The starting design is a 92-residue minibinder directed against a DinI family protein.

Target sequence: MLRIDIIFSSNQKGMMPPGIFEALEKEIDRKLRAQYQDMNVRIAWGTNASMSATGGKNDKDNKKVKEILQEIMEDDGWIPEVEGASDDVEYFDK

Starting design: SFEDEVKEIGEEAFKLVLKQSPLEVRAEALISMILLLPALREYKELRKKGENTKRVLRKVTSSFRALAENIPNKRDRRRLERKFERALRRFQ

Predicted structure:
Amino acid sequence: MLRIDIIFSSNQKGMMPPGIFEALEKEIDRKLRAQYQDMNVRIAWGTNASMSATGGKNDKDNKKVKEILQEIMEDDGWIPEVEGASDDVEYFDK
Amino acid sequence: SFEDEVKEIGEEAFKLVLKQSPLEVRAEALISMILLLPALREYKELRKKGENTKRVLRKVTSSFRALAENIPNKRDRRRLERKFERALRRFQ
Repeated sequence: MLRIDIIFSSNQKGMMPPGIFEALEKEIDRKLRAQYQDMNVRIAWGTNASMSATGGKNDKDNKKVKEILQEIMEDDGWIPEVEGASDDVEYFDK
Repeated sequence: SFEDEVKEIGEEAFKLVLKQSPLEVRAEALISMILLLPALREYKELRKKGENTKRVLRKVTSSFRALAENIPNKRDRRRLERKFERALRRFQ
């Protein structure tokens, strides 16, 4: 079973688009589910940003995950609009 | 356009990070792309409306520089940083 864990730093919570976890999980699922039917994706806040993939321990699986991440970022239509989170912080800090 | 040029540079930077780093690398490059790409969309929209772009351009610049810092190869990092600076100067 391929398990993908992505931890974003809690310090960046106010800078990230609303709904980004759900959007990213959905896009990874859409791109990988057909080949990795038992795949599990977990995205959470934590102390240090990190990413890992377990169950894909050989170079082919790791390479495939990297290729899909690149493809996801080349088609940025899945990323939610940033509405107010960054603006609210910057607005008050002036 | 500035937006298209910077998107292309950012995509190349992200590709280099993935190529030159183990998969277990920190997610900082992923975060930087997630911040950069929406900022470019916002910049494009503000330009179309004739509105001030200074705040959003600052987001674009900081996000790109954070992304580029993740490129392990110093020569590649400098090359992409110069491409970005050139794009800034062309459209300033």

All structures and outcomes described here are computational predictions, and none is an experimental measurement.

The binder meets the target with two helices and the loop between them. Helix 1 lays F14 and L18 along the target helix that bears K66, Q70 and M73, while the loop sets L23 against target A53, N62, V65 and K66. On helix 2, L30, I31, I34 and L35 cover a largely nonpolar surface that includes target I6, F8, M16, I20 and M73. Binder K7 and R41 both form salt bridges with target D76. Each variant is built on and compared with the working design, the best up to that point, and every substitution is in the binder.

## Variant 1: E11L/E45R

E11, on helix 1, rests against target E74, whereas E45, on helix 2, has no consistent partner. Substituting both is predicted to strengthen binding, and the variant becomes the working design. L11 reaches target M73 as well as E74, and R45 forms a salt bridge with target E81. Binder F14 also picks up target L69. Removing negative charge near an acidic stretch of the target probably helps, as may the added nonpolar contact, but the gain cannot be assigned to either substitution alone.

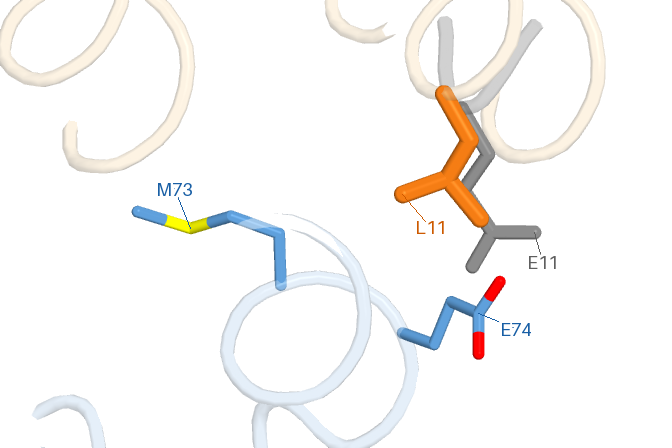
E11L beside target M73 and E74, with the old side chain in gray, the new one in orange and target residues in blue. Each close-up shows one of several predicted models, with close polar atoms joined by dashes; a bond that most other predictions lack is treated as absent in the text.

## Variant 2: L30Y

L30, on helix 2, sits among target I6, F8 and M73. Tyrosine here is expected to reduce affinity, so leucine stays. Y30 contacts target M51, L69 and M73 and hydrogen bonds to the L69 backbone, but no longer meets I6 or F8. Binder F14 and L18 also lose touch with target L69. The larger ring seems to fit the leucine site poorly, at a cost the hydrogen bond does not repay.

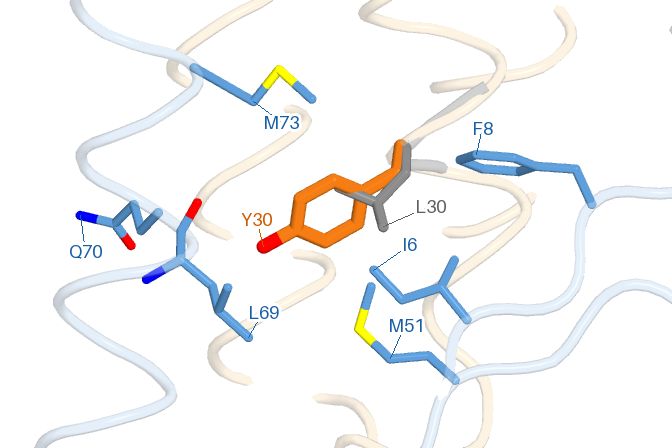
L30Y among target I6, F8, M51, L69, Q70 and M73.

## Variant 3: R26D

R26, on helix 2, only grazes target M51. With aspartate in its place the variant is far superior by the score, and the substitution is carried forward. D26 makes marginal contact with target M51 and K66, and binder A27 gains M51, while binder L18 and L23 lose target L69 and A53, respectively. These contacts do not explain so large an effect. One plausible cause is electrostatic: near target K66, an acid would be attracted where arginine would be repelled.

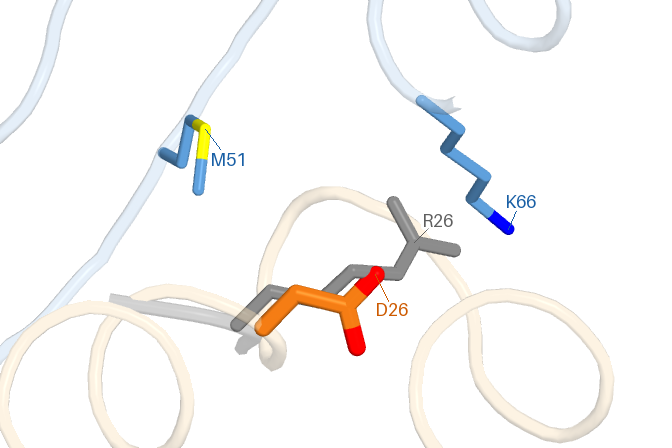
R26D with target M51 and K66.

## Variant 4: R41Q

R41, on helix 2, hydrogen bonds to the backbone of target D76 and I79 and forms salt bridges with D76 and E81. Changing it to glutamine is predicted to weaken binding, and the working design is unchanged. Q41 still hydrogen bonds to target D76, through both backbone and side chain, but the salt bridges and the bond to I79 are gone. A shorter, neutral side chain apparently cannot tie this acidic loop down as arginine does.

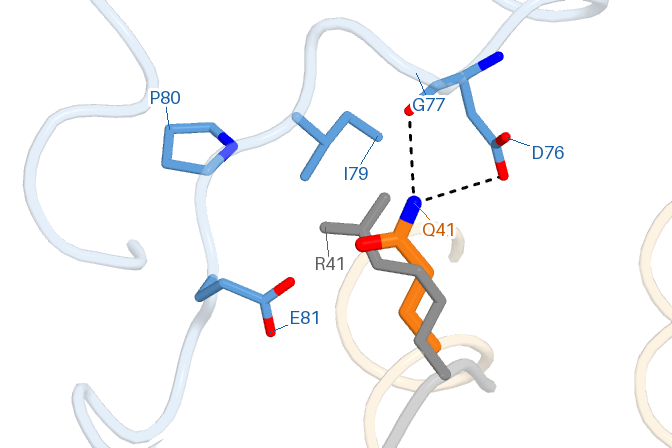
R41Q beside target D76, G77, I79, P80 and E81.

## Variant 5: E24S/R41Q

Loop residue E24 shares a backbone hydrogen bond with target M51, and R41 engages target D76, I79 and E81. The double substitution is inferior by the score and is set aside. S24 preserves the bond to M51, which needs only main-chain atoms, while Q41 merely brushes D76 and I79. Since R41Q is also unfavorable alone, the missing arginine is the likely cause, and serine at position 24 does not make up for it.

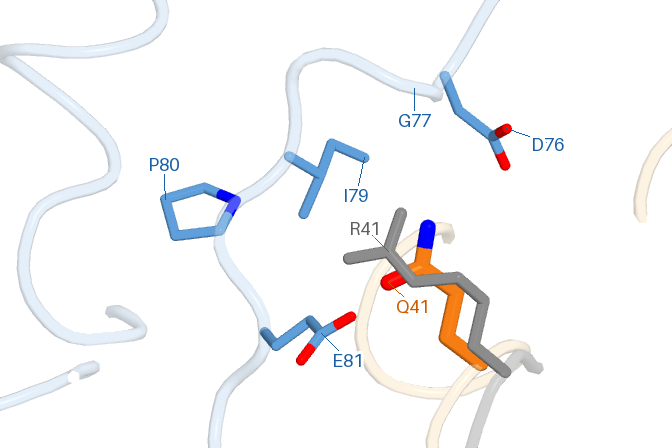
The R41Q substitution of E24S/R41Q, with target D76, I79 and E81.

## Variant 6: L30M/L35F

Both leucines lie on helix 2, L30 against target I6, F8 and M73 and L35 against target M15 and M16. Together the substitutions are expected to reduce affinity, and neither is kept. M30 trades I6 and F8 for target L24, M51 and L69, and F35 adds target Q12. Binder I34 loses target F8 and M73, although binder D26 gains a salt bridge with target K66. Disturbed packing around F8 may outweigh the new contacts, but this variant does not separate the two substitutions.

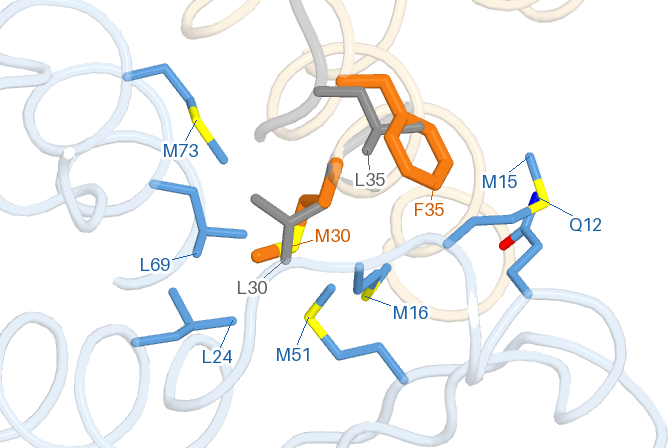
L30M/L35F with target Q12, M15, M16, L24, M51, L69 and M73.

## Variant 7: L35I

L35, which lies against target M15 and M16, is exchanged for its isomer. Predicted binding is essentially unchanged, and the working design keeps leucine. I35 holds M15 but gives up M16, with no changes elsewhere. The position appears to accept a different branching pattern when size and nonpolar character are conserved.

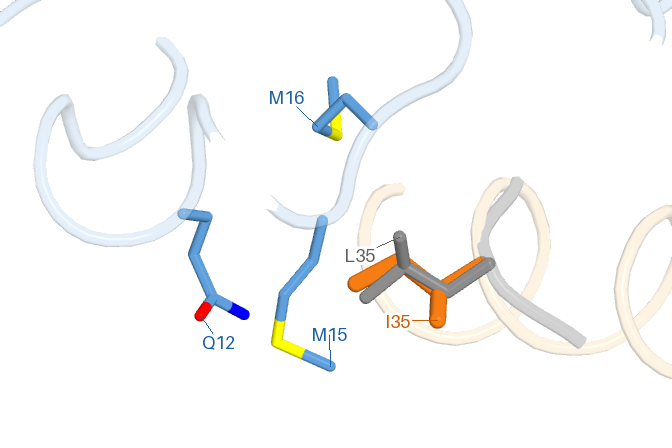
L35I near target Q12, M15 and M16.

## Variant 8: E28M/M33S

On helix 2, E28 touches target A49 and M33 touches target M73. This pair of substitutions is predicted to weaken binding greatly and is dropped. M28 maintains the A49 contact, but S33 scarcely reaches M73. Binder F14 loses target Q70, and binder I34 loses target F8. A small polar serine probably leaves M73 less well covered, although a contribution from E28M cannot be excluded.

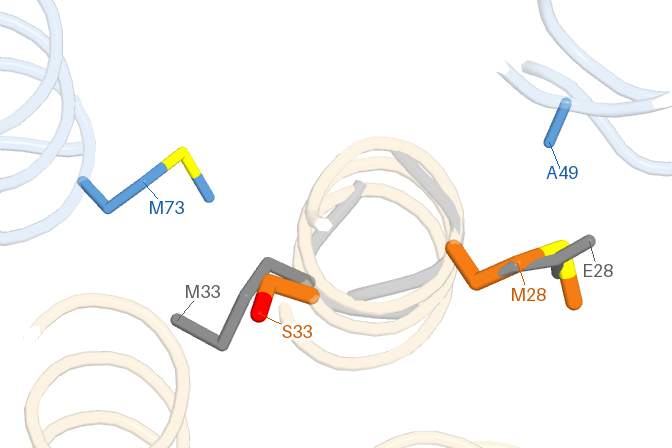
E28M/M33S with target A49 and M73.

## Variant 9: L35E

Here glutamate replaces the leucine that contacts target M15 and M16. The change is expected to reduce affinity and is not adopted. E35 makes only glancing contact with target Q12 and M16, while binder L30 loses target M73 and binder I34 loses target P17. A carboxylate favors water and is likely a poor partner for the methionine side chains that leucine covers.

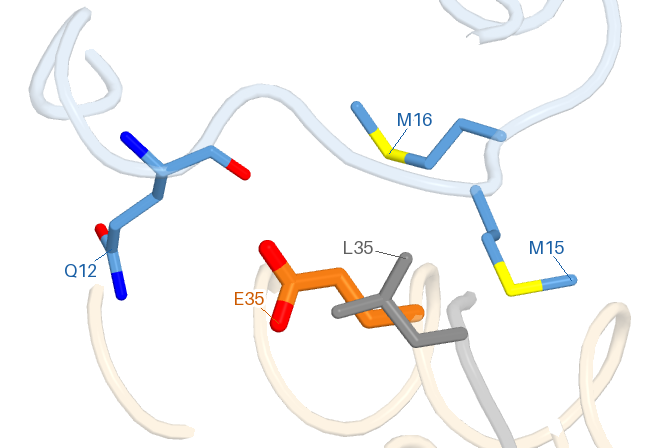
L35E near target Q12, M15 and M16.

## Variant 10: F14V

F14, on helix 1, spans target L69, Q70 and M73. By the score, the valine variant is far inferior, so phenylalanine remains. V14 retains only a faint contact with M73. The effect extends to helix 2, where L30 loses target I6 and F8, and I34 also loses F8. Valine seems too short to fill the space of the aromatic ring, which may both cover the target helix and support the neighboring binder side chains.

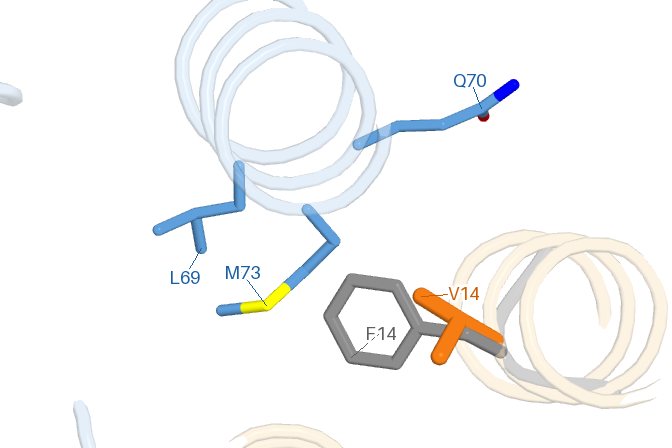
F14V facing target L69, Q70 and M73.

## Variant 11: L35F

Phenylalanine now replaces L35, next to target M15 and M16, with no accompanying substitution. It is predicted to weaken binding, and leucine is retained. F35 keeps both methionines and adds target Q12, yet binder L30 and I34 both lose target M73, and I34 also loses target P17. The extra bulk may nudge helix 2 out of its preferred seat. L35F could therefore account for at least part of the result for L30M/L35F.

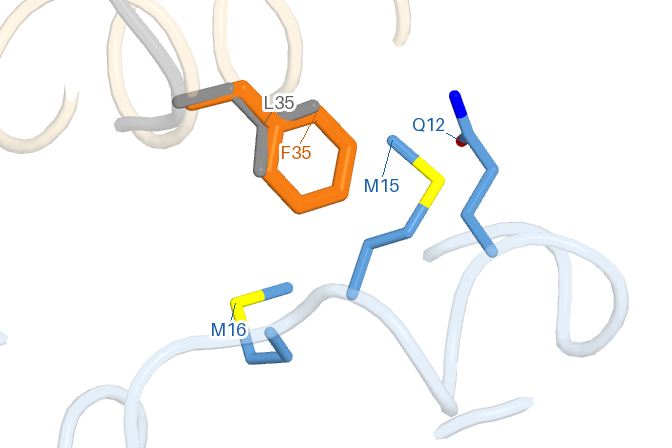
L35F near target Q12, M15 and M16.

## Variant 12: L30I

Isoleucine takes the place of L30, which contacts target I6, F8 and M73. Although conservative, the substitution is expected to reduce affinity, and it is not kept. I30 still meets F8 but exchanges I6 and M73 for target M51 and L69, and binder I34 loses target F8 and M73. Branching closer to the backbone probably alters the fit. The same exchange is neutral at position 35, which suggests that position 30 is more sensitive to shape.

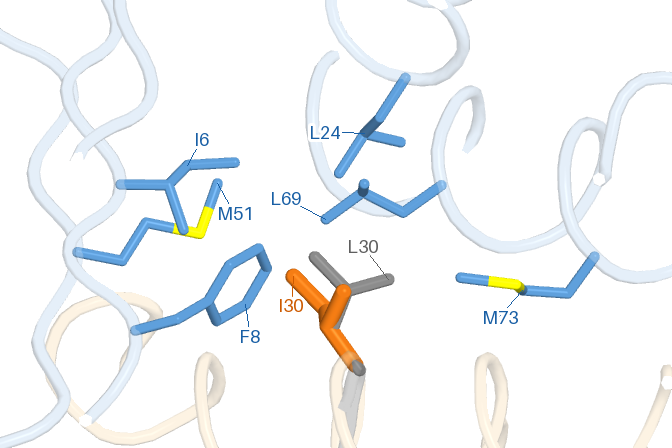
L30I among target I6, F8, L24, M51, L69 and M73.

## Variant 13: L18M

L18, on helix 1, lies against target K66 and Q70 and hydrogen bonds to K66 through its own backbone. The methionine variant is inferior by the score, leaving the working design as it is. M18 reproduces all of these contacts, so the local picture offers no clear explanation. Farther away, binder K7 loses its hydrogen bond to the backbone of target E74, and binder R45 its salt bridge with target E81, perhaps through a small change in how the helices sit.

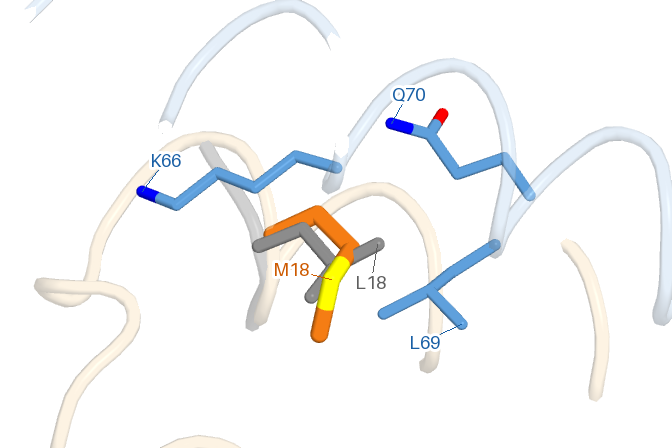
L18M beside target K66, L69 and Q70.

## Variant 14: I34H/R45H

On helix 2, I34 is surrounded by target F8, M16, P17, I20 and M73, and R45 pairs with target E81. Histidine at both positions is predicted to weaken binding sharply, and the variant is discarded. H34 remains in the nonpolar site, losing P17 and adding target L24 and W78. H45 forms no salt bridge and only skims target E83, and binder R41 loses its salt bridge with target D76. Burying a polar imidazole is probably costly, but its effect cannot be separated from that of removing R45.

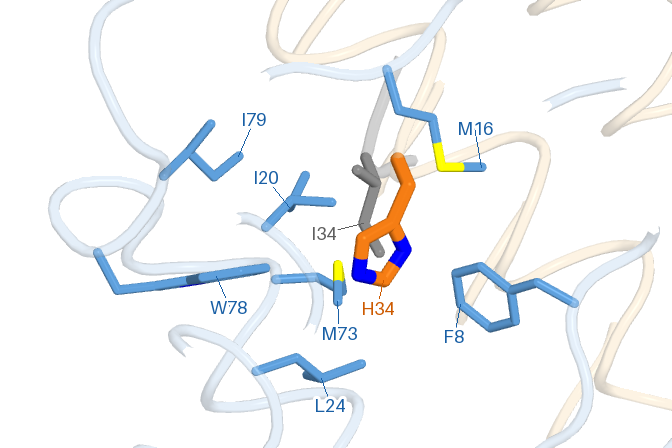
I34H among target F8, M16, I20, L24, M73, W78 and I79.

## Variant 15: I31A

I31, on helix 2, contacts target F8 and Q12. Trimming it to alanine is expected to enhance affinity, and this variant becomes the working design. A31 keeps F8 and releases Q12, with no contacts gained elsewhere, so the contacts alone do not account for the improvement. Isoleucine may be somewhat crowded beside the polar Q12, and alanine's greater helix propensity may also contribute.

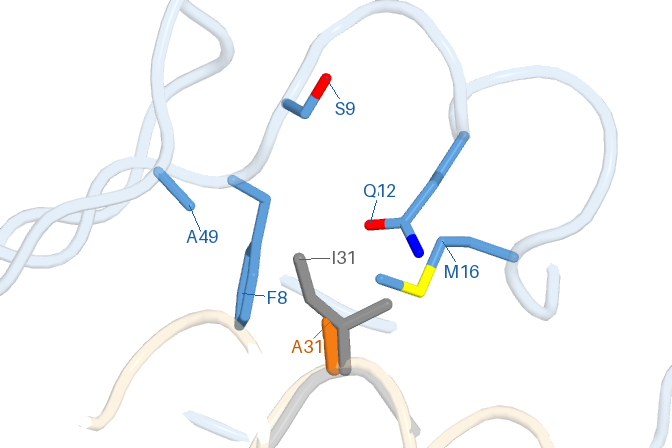
I31A with target F8, S9, Q12, M16 and A49.

## Variant 16: I34Y

Tyrosine replaces I34 in the site formed by target F8, M16, P17, I20 and M73. A large reduction in affinity is expected, so isoleucine stays. Y34 touches target I20, L24 and M73 but loses F8, M16 and P17. Binder F14 and L37 also part from target Q70 and D76, respectively. Taken with the histidine variant, this suggests that the site suits a compact aliphatic side chain better than a rigid ring with a polar group.

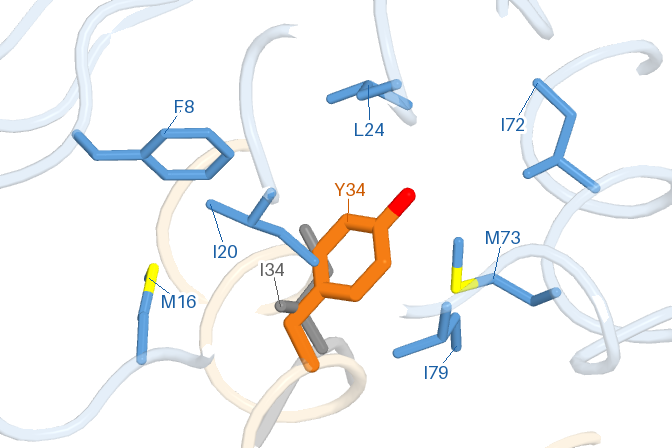
I34Y among target F8, M16, I20, L24, I72, M73 and I79.

## Variant 17: A27H/E42F

A27, early in helix 2, fits against target A49, S50 and M51, while E42, farther along, lies near the like charge of target E83. The combination is far inferior by the score and is not carried forward. H27 contacts M51 and shares a backbone hydrogen bond with it, and F42 meets target P17, I79, P80 and V82. However, the binder moves on the target, and its F14 loses target L69 and Q70. Histidine may be too large for the alanine site, or phenylalanine may draw helix 2 into a new position; neither is tested alone.

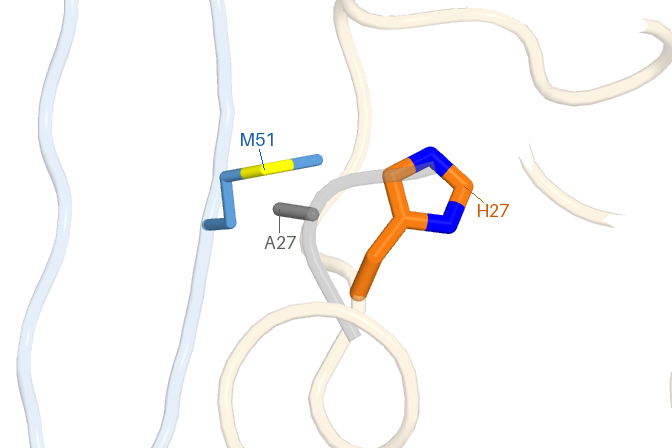
A27H beside target M51, with the old binder superimposed on the new pose.

## The final design

The best design overall is variant 15, which carries E11L/R26D/I31A/E45R and is predicted to bind far more strongly than the starting design. Its interface is modelled with confidence.

Final design: SFEDEVKEIGLEAFKLVLKQSPLEVDAEALASMILLLPALREYKRLRKKGENTKRVLRKVTSSFRALAENIPNKRDRRRLERKFERALRRFQ

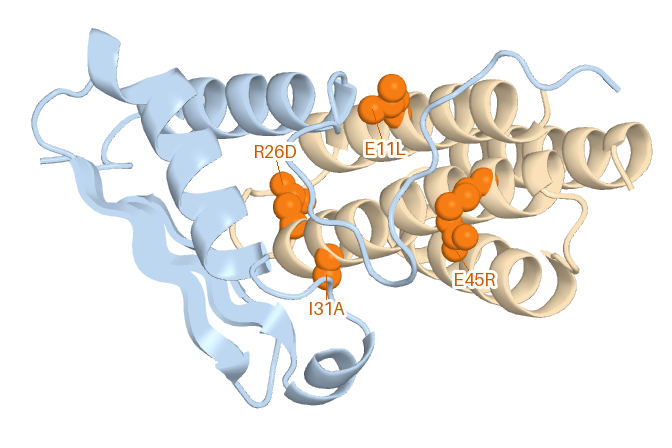
The final complex, with the target in pale blue, the binder in pale orange and the side chains that differ from the start as orange spheres.

## What the target wants from a binder

The predictions favor a closely fitted nonpolar core around target F8 and M73. On the binder, this means an aromatic F14, leucine at position 30 and isoleucine at position 34, probably supported by M33. Around that core, leucine is preferred to methionine at position 18, alanine is preferred to isoleucine at position 31, and either leucine or isoleucine serves at position 35.

At the edges, the predictions favor complementary charge: arginine at binder position 41 for the target loop bearing D76 and E81, and aspartate at position 26 near target K66. Binder L11 and R45 are favored as a pair over the original glutamates, although R45 is not among the steady contacts of the final model.

The changes to avoid are shrinking F14, neutralizing R41, placing polar rings at positions 30 or 34, and putting an acid or an aromatic ring at position 35. Shortening M33 and enlarging A27 or E42 are also suspect, though each is seen only in combination. New contacts tend not to improve predicted binding when they come at the expense of the existing core packing.